The binder covered a patch of helices and loops on the target, a bacterial protein annotated as calpastatin, where aromatic side chains lay among hydroxyl groups and charges. All structures were computed, and every effect on binding described here was a computational prediction, not an experimental measurement.

Target sequence: MTQEPNLTRFLEAQESDYARALTEIKNGRKQSHWMWYVFPQILGLGFSETAKFYSIQNVNEANAYLGHPVLGSRLREISQALLAIDGKTAHQILGSPDDVKLSSCMTLFGALTPTDPVFQAVLDKYYAGVPDPRTLAILKNGQQTP

Starting minibinder, 77 residues: SNIDLDKLKIFLKKQIKYLKKLAKKFPKNKPEIDSIIDYLGETAISIIENGILENEEEAKEKIKEIFELIEKLEKMQ

Backbone model:
Amino acid sequence: MTQEPNLTRFLEAQESDYARALTEIKNGRKQSHWMWYVFPQILGLGFSETAKFYSIQNVNEANAYLGHPVLGSRLREISQALLAIDGKTAHQILGSPDDVKLSSCMTLFGALTPTDPVFQAVLDKYYAGVPDPRTLAILKNGQQTP
Amino acid sequence: SNIDLDKLKIFLKKQIKYLKKLAKKFPKNKPEIDSIIDYLGETAISIIENGILENEEEAKEKIKEIFELIEKLEKMQ
């Protein structure tokens, strides 16, 4: 029996917050606290206890998240909503540090095989196509570790 | 026109440590406090690693924003 990643923390947090997050992104301005679990980062980047709790632990969990019928669908949907915003920077939409967290999230999920082109499209639109080097370094070290 | 990066790093580490204690003390405010912790941690790393010293006015603005956020939190006590 293969052991599956446990994604319950993301489903529970998003149960009440995802619709609000999607609405705020569609309106072009984040106004409440949902970044940690709607655009999760790879483990090792966040400083707060909340950031550590909602960190993606490794590539296996990232693949499970993107392949999840609810969580993967939501990540694609809200990333597509970011592409529809005209005339704003990531900083104007999200503020700091959430603009940095978005780059980290798009880099993580954009690095998966298979993945969705929407993640690189967000990097292209808001970050001149430049991925987060901290996320890439963590992914490279995880691949090198026996 | 020099910003002391070692003093800034020490200051930011002290504020993060204090804010972590505050988040435990006031769980209702934990989401806002943890957002500020992540701001300080990620902003401090960016300033140090990207050589923000070449843009002194931007560094001063960021330092001012950090002080204002800390003052806001202290009024919550």
């Amino acid at each position: 029996m293969t052991q599956e990643p446990n994604l319950t923390r993301f489903l529970e947090a998003q149960e009440s917050d995802y619709a609000r997050a999607l609405t705020e992104i569609k309106n072009g301005r984040k106004q409440s606290h949902w970044m940690w679990y709607v655009f999760p980062q790879i483990l090792g980047l966040g400083f707060s206890e909340t950031a550590k709790f909602y960190s993606i632990q490794n590539v296996n969990e990232a693949n499970a998240y993107l392949g999840h019928p609810v969580l993967g669908s939501r990540l694609r949907e809200i990333s597509q909503a970011l592409l529809a915003i005209d005339g704003k920077t990531a900083h104007q939409i999200l503020g700091s540090p959430d603009d940095v967290k978005l780059s980290s999230c798009m880099t993580l999920f954009g690095a998966l095989t298979p993945t969705d082109p929407v993640f690189q499209a967000v990097l292209d639109k808001y970050y001149a196509g430049v991925p987060d080097p901290r996320t890439l370094a963590i992914l490279k070290n995880g691949q090198q570790t026996p | 026109s020099n910003i002391d990066l070692d003093k800034l790093k020490i200051f930011l580490k002290k504020q993060i440590k204090y804010l972590k204690k505050l988040a435990k003390k006031f769980p209702k405010n934990k989401p806002e406090i943890d957002s500020i912790i992540d701001y300080l941690g990620e902003t401090a790393i960016s300033i140090i690693e990207n050589g923000i010293l070449e843009n002194e006015e931007e560094a001063k603005e960021k330092i001012k924003e950090i002080f204002e956020l800390i003052e806001k939190l202290e009024k919550m006590q």

The binder's second helix made most of the starting contacts. Its Asp34 and Asp38 lay against target Trp36 and the stretch from Phe47 to Thr50, while its Tyr39 rested on target Ser96 and Pro97. Each variant was built from, and compared with, the best design so far, called the incumbent.

## Variant 1: K30N and D38Y

Together, K30N and D38Y scored far below the starting design. Binder Lys30 had formed a salt bridge with target Glu49, while binder Asp38 had paired with target Lys101 and hydrogen-bonded to Trp36, Ser48 and the backbone of Phe47 and Ser48. The variant could not be placed reliably, possibly because a bulky, neutral tyrosine cannot reproduce that compact polar network.

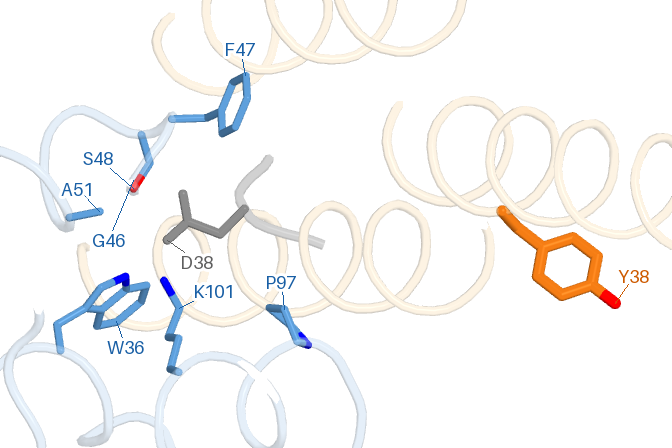
D38Y is overlaid on the incumbent's pose near target Trp36, Ser48 and Lys101, with the old side chain gray, the new one orange and target residues blue. Throughout, dashed lines are the polar contacts of just the one model drawn; the description keeps to bonds found in a majority of the models.

## Variant 2: K30Y, S35I and D38Y

Combining K30Y, S35I and D38Y also gave a far poorer predicted binder. The additional position, binder Ser35, had rested against target Trp36, but the new contacts were uncertain. The shared D38Y mutation was a plausible cause, although both variants also removed Lys30.

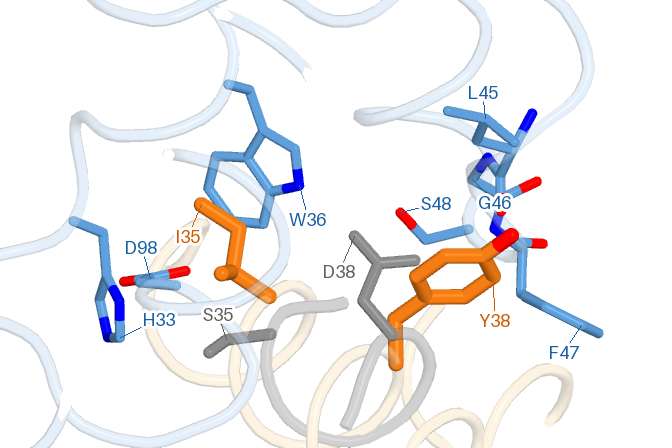
D38Y and S35I are overlaid on the incumbent's pose beside target His33, Trp36, Phe47 and Ser48.

## Variant 3: D34H and S35V

D34H with S35V was computed to be highly unfavorable. Binder Asp34 had fitted against target Trp36, Ser48 and Thr50, hydrogen-bonding to both the side chain and backbone of Thr50. No dependable binding geometry emerged. A histidine ring beside a branched valine may have crowded this polar site.

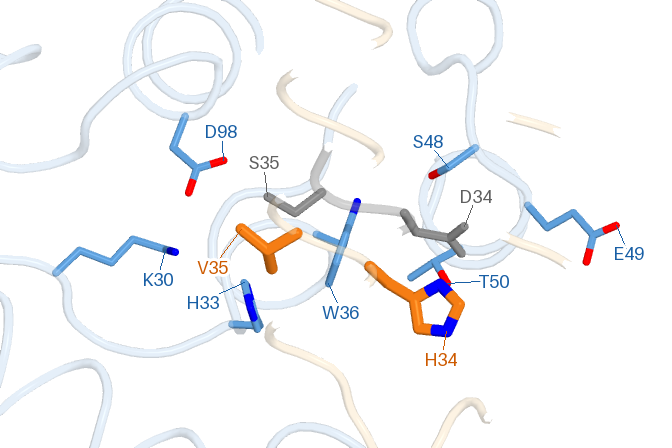
D34H and S35V are superimposed on the incumbent's pose near target Trp36, Ser48 and Thr50.

## Variant 4: D6N, K30N and I36E

The variant carrying D6N, K30N and I36E scored about level with the incumbent and was not kept. Binder positions 6 and 36 made no persistent target contact before or after. Binder Asn30 gave up the salt bridge to target Glu49, while binder Lys28 settled against target Glu49 and Thr50. That bridge appeared dispensable here, pointing toward D38Y as the main liability in variant 1.

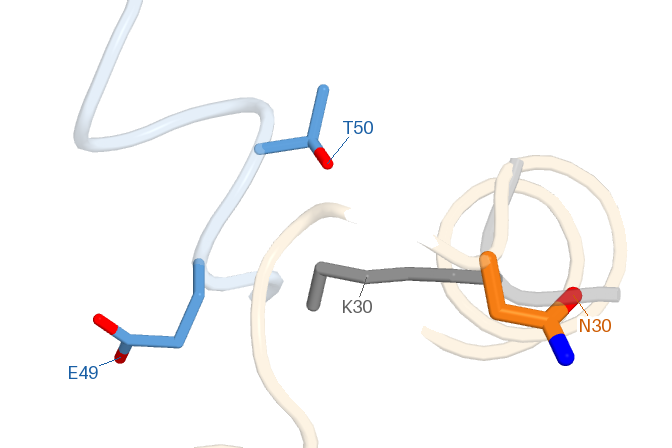
K30N is shown with target Glu49 and Thr50.

## Variant 5: D38H and E42W

D38H and E42W put the design far below the incumbent. Both original carboxylates had formed salt bridges with target Lys101, and without them the binder's position was unresolved. Because binder Asp38 was again replaced, the result said little about tryptophan at position 42.

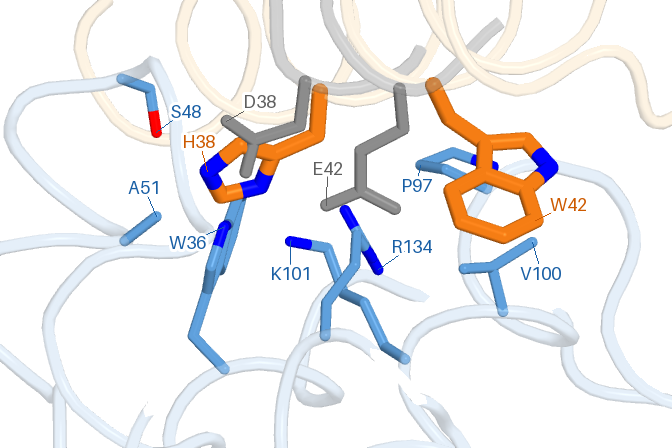
D38H and E42W are laid onto the incumbent's pose near target Trp36, Pro97, Val100 and Lys101.

## Variant 6: E42Y

E42Y alone produced a better predicted binder, which became the incumbent. In place of the salt bridge to target Lys101, the tyrosine lay against target Phe47, Pro97, Val100 and Lys101 and hydrogen-bonded to Gln41. An aromatic ring probably suited this largely nonpolar patch better than a carboxylate. In the binder's third helix, Glu58 also gained a hydrogen bond to target His91.

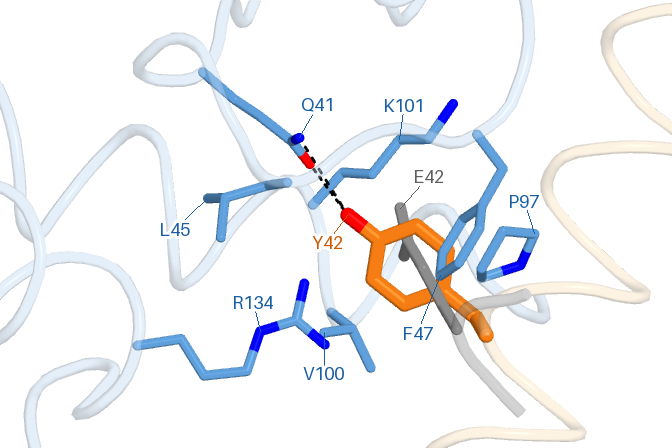
E42Y is shown among target Gln41, Phe47, Pro97, Val100 and Lys101.

## Variant 7: D34G, S35N and G41N

D34G, S35N and G41N were jointly computed to be very unfavorable. The complex was too uncertain for contacts to be assigned. Glycine removed the carboxylate that had bonded to target Thr50, while the asparagines added bulk where binder Ser35 had met target Trp36 and binder Gly41 had grazed target Phe47. Any of these could have contributed.

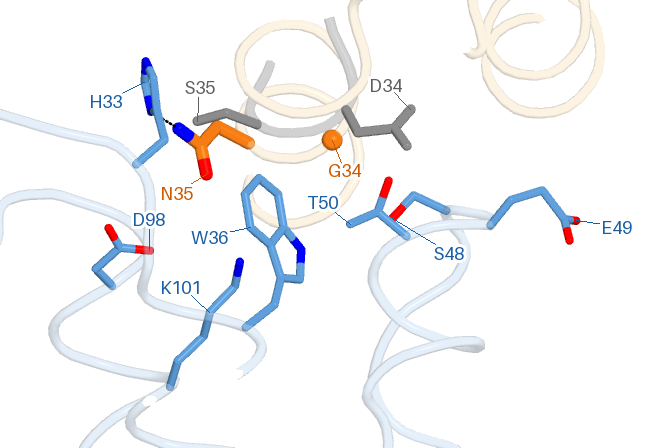
D34G and S35N appear beside target His33, Trp36, Ser48 and Thr50.

## Variant 8: E32I and D34S

With E32I and D34S, the design scored far below the incumbent. Binder Ser34 still touched target Trp36 and hydrogen-bonded to Thr50, but lost the backbone bond and the packing against Ser48 and Thr50, suggesting that serine was only a partial substitute. Binder position 32 skimmed target His33 as before. The links from binder Lys30 to target Glu49 and from binder Glu58 to target His91 also disappeared.

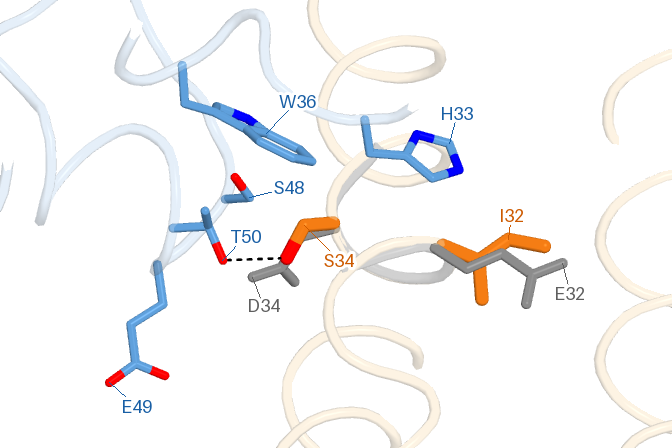
D34S and E32I are shown with target His33, Trp36 and Thr50.

## Variant 9: K20S, D34Q and Y42V

K20S, D34Q and Y42V yielded a poorer predicted binder. Binder Gln34 preserved the aspartate's contacts and added hydrogen bonds to target Ser48 and the Glu49 backbone, whereas binder Val42 reached only target Phe47 and Pro97. In the first helix, K20S removed a faint contact with target Phe47. Binder Lys30 lost its salt bridge, and the binder's own Glu49 gained one with target Arg134. Reduced packing at position 42 was a plausible but unisolated cause.

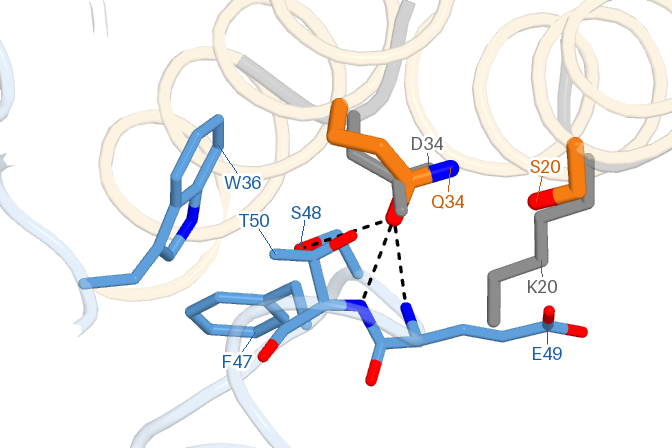
D34Q and K20S appear with target Trp36, Phe47, Ser48, Glu49 and Thr50.

## Variant 10: E32V

The single mutation E32V scored far below the incumbent. Binder Glu32 had only brushed target His33, valine made no lasting contact, and the bond from binder Glu58 to target His91 was lost. These small changes did not explain so large a drop. The result did suggest that E32I could have contributed to the decline in variant 8.

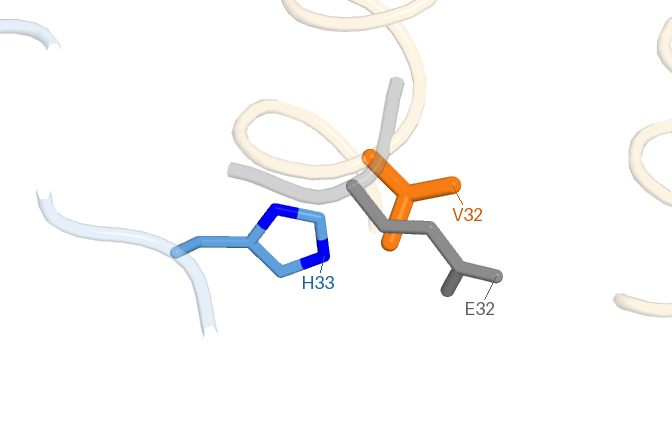
E32V is shown next to target His33.

## Variant 11: N29Y and I36Y

N29Y and I36Y were computed to be favorable as a pair, and both were carried forward. Neither of these second-helix positions consistently touched the target before or after, although binder Glu58 gained a hydrogen bond to target Ser96. The tyrosines may have acted indirectly through the binder's own packing, but the contacts left the gain largely unexplained.

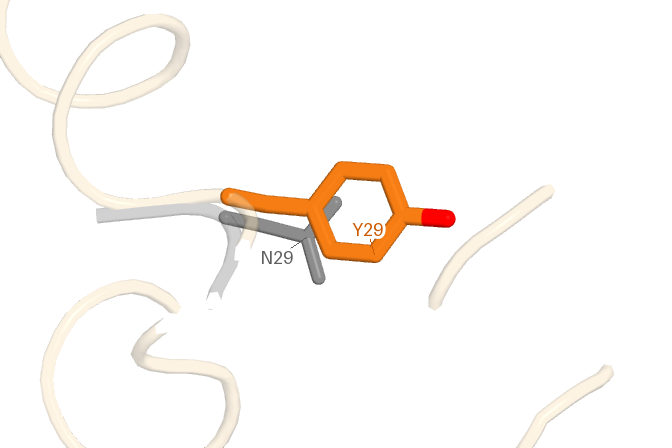
N29Y is shown with no target residue near enough to draw.

## Variant 12: I45F, S46V and A59L

Adding I45F, S46V and A59L gave a design that scored above the incumbent and replaced it. Binder Ile45 had touched target Phe47; phenylalanine kept that contact and also reached target Arg134, whose flat guanidinium group can pack well against a ring. Binder positions 46 and 59 stayed off the interface, though indirect contributions remained possible. The gain came even though binder Tyr42 lost its contacts with target Gln41 and Phe47, and binder Lys20 its hydrogen bond to the Phe47 backbone.

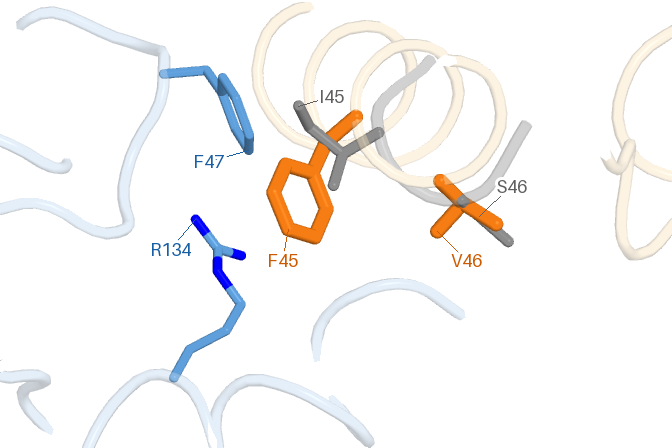
I45F and S46V are shown with target Phe47 and Arg134.

## Variant 13: D34H and G41Y

D34H with G41Y made a far poorer predicted binder. The histidine retained the hydrogen bonds to target Thr50 and also touched target Glu49, while the tyrosine lay against target Phe47. However, binder Ile37 lost its contact with Phe47, and binder Lys30 its salt bridge. The larger side chains may have displaced existing interactions, so that new contacts brought no net benefit.

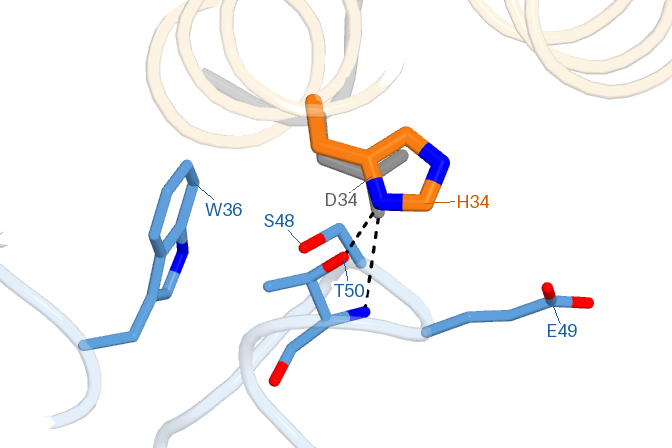
D34H appears among target Trp36, Ser48, Glu49 and Thr50.

## Variant 14: S35L, D38R and E58S

The combination of S35L, D38R and E58S was computed to be strongly unfavorable. In the incumbent, binder Ser35 and Glu58 had hydrogen-bonded to target His33 and His91, respectively. The variant had no trustworthy placement. Arginine at binder position 38 would bring a long, positive side chain beside target Lys101, probably disrupting the aspartate's network.

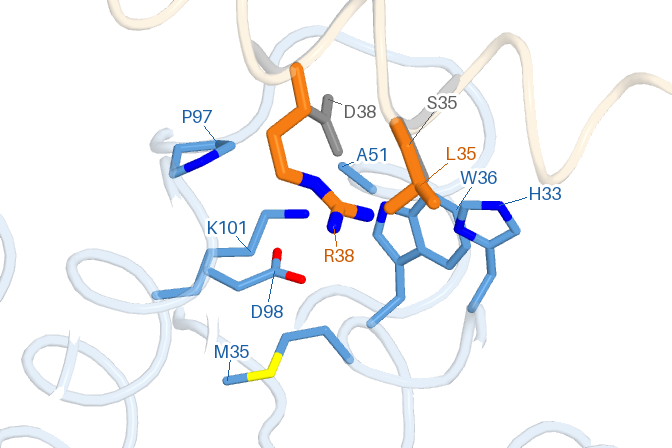
D38R and S35L are overlaid on the incumbent's pose near target His33, Trp36 and Lys101.

## Variant 15: K20V

K20V left predicted binding essentially unchanged and was not adopted. Binder Lys20 had made only glancing contact with target Phe47, and valine made no stable contact, consistent with a peripheral role for this position.

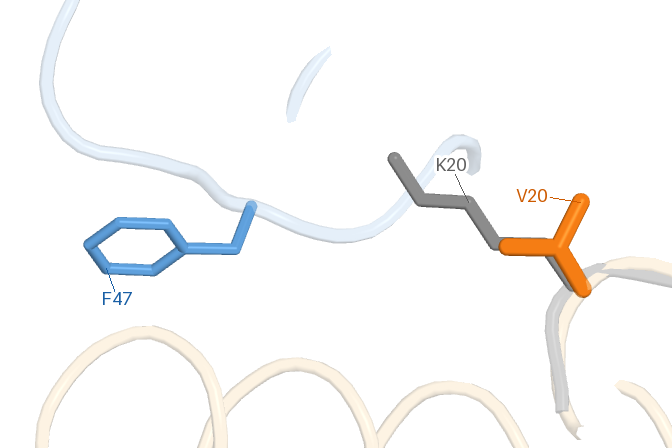
K20V is shown with target Phe47.

## Variant 16: I37L, Y42D and F45Y

I37L, Y42D and F45Y together scored below the incumbent. Binder Leu37 kept contact with target Phe47 but not Ser48, and binder Tyr45 with target Arg134 but not Phe47. Binder Asp42 abandoned target Pro97 and Val100, a nonpolar surface probably ill suited to a short, charged side chain. New contacts from binder Ile16 and Lys20 to target Phe47 apparently did not compensate.

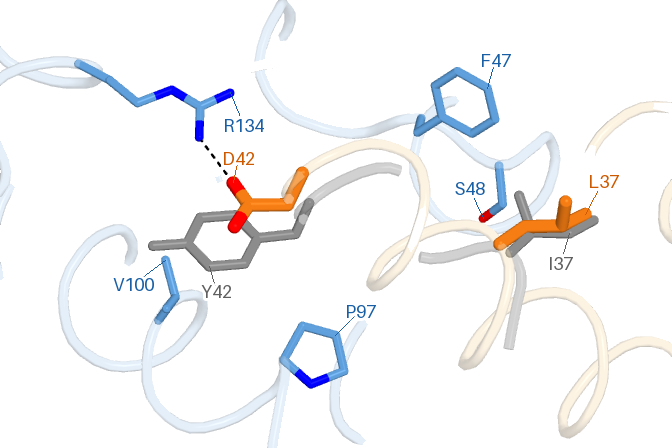
Y42D and I37L appear with target Phe47, Ser48, Pro97, Val100 and Arg134.

## Final design and target preferences

Variant 12 was the best design overall and scored far above the start, with a confidently predicted interface. It carried N29Y, I36Y, E42Y, I45F, S46V and A59L.

Final sequence: SNIDLDKLKIFLKKQIKYLKKLAKKFPKYKPEIDSYIDYLGYTAFVIIENGILENEEELKEKIKEIFELIEKLEKMQ

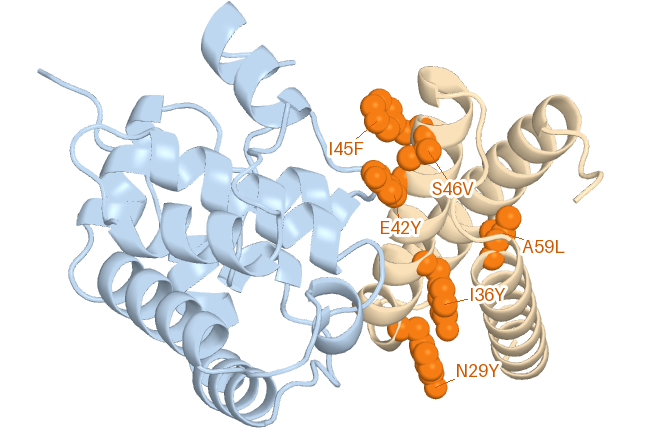
The final complex is shown with the target pale blue, the binder pale orange and the side chains that differ from the start as orange spheres.

The predictions favored a binder helix with a compact acidic center: Asp34 bonding to target Thr50, and Asp38 engaging target Trp36, Ser48, Lys101 and the Phe47 backbone. Every variant replacing either aspartate scored lower, although none changed one alone. Around them, binder Ser35 met target His33 and Trp36, binder Ile37 covered target Phe47, and binder Tyr39 covered target Pro97. Binder Glu58 supplied a hydrogen bond to target His91.

Farther along the second helix, the predictions favored aromatic packing. Tyrosine at binder position 42, against target Pro97 and Val100, was the only improvement isolated by a single mutation. Phenylalanine at position 45, against target Phe47 and Arg134, was favored as part of a group, as were the noncontacting tyrosines at 29 and 36.

The computed results argued against bulky or positive residues at binder position 38, small residues at 42 and enlargement of Ser35 or Gly41, all on evidence from combined mutations. They also favored keeping binder Glu32, despite its marginal contact with the target.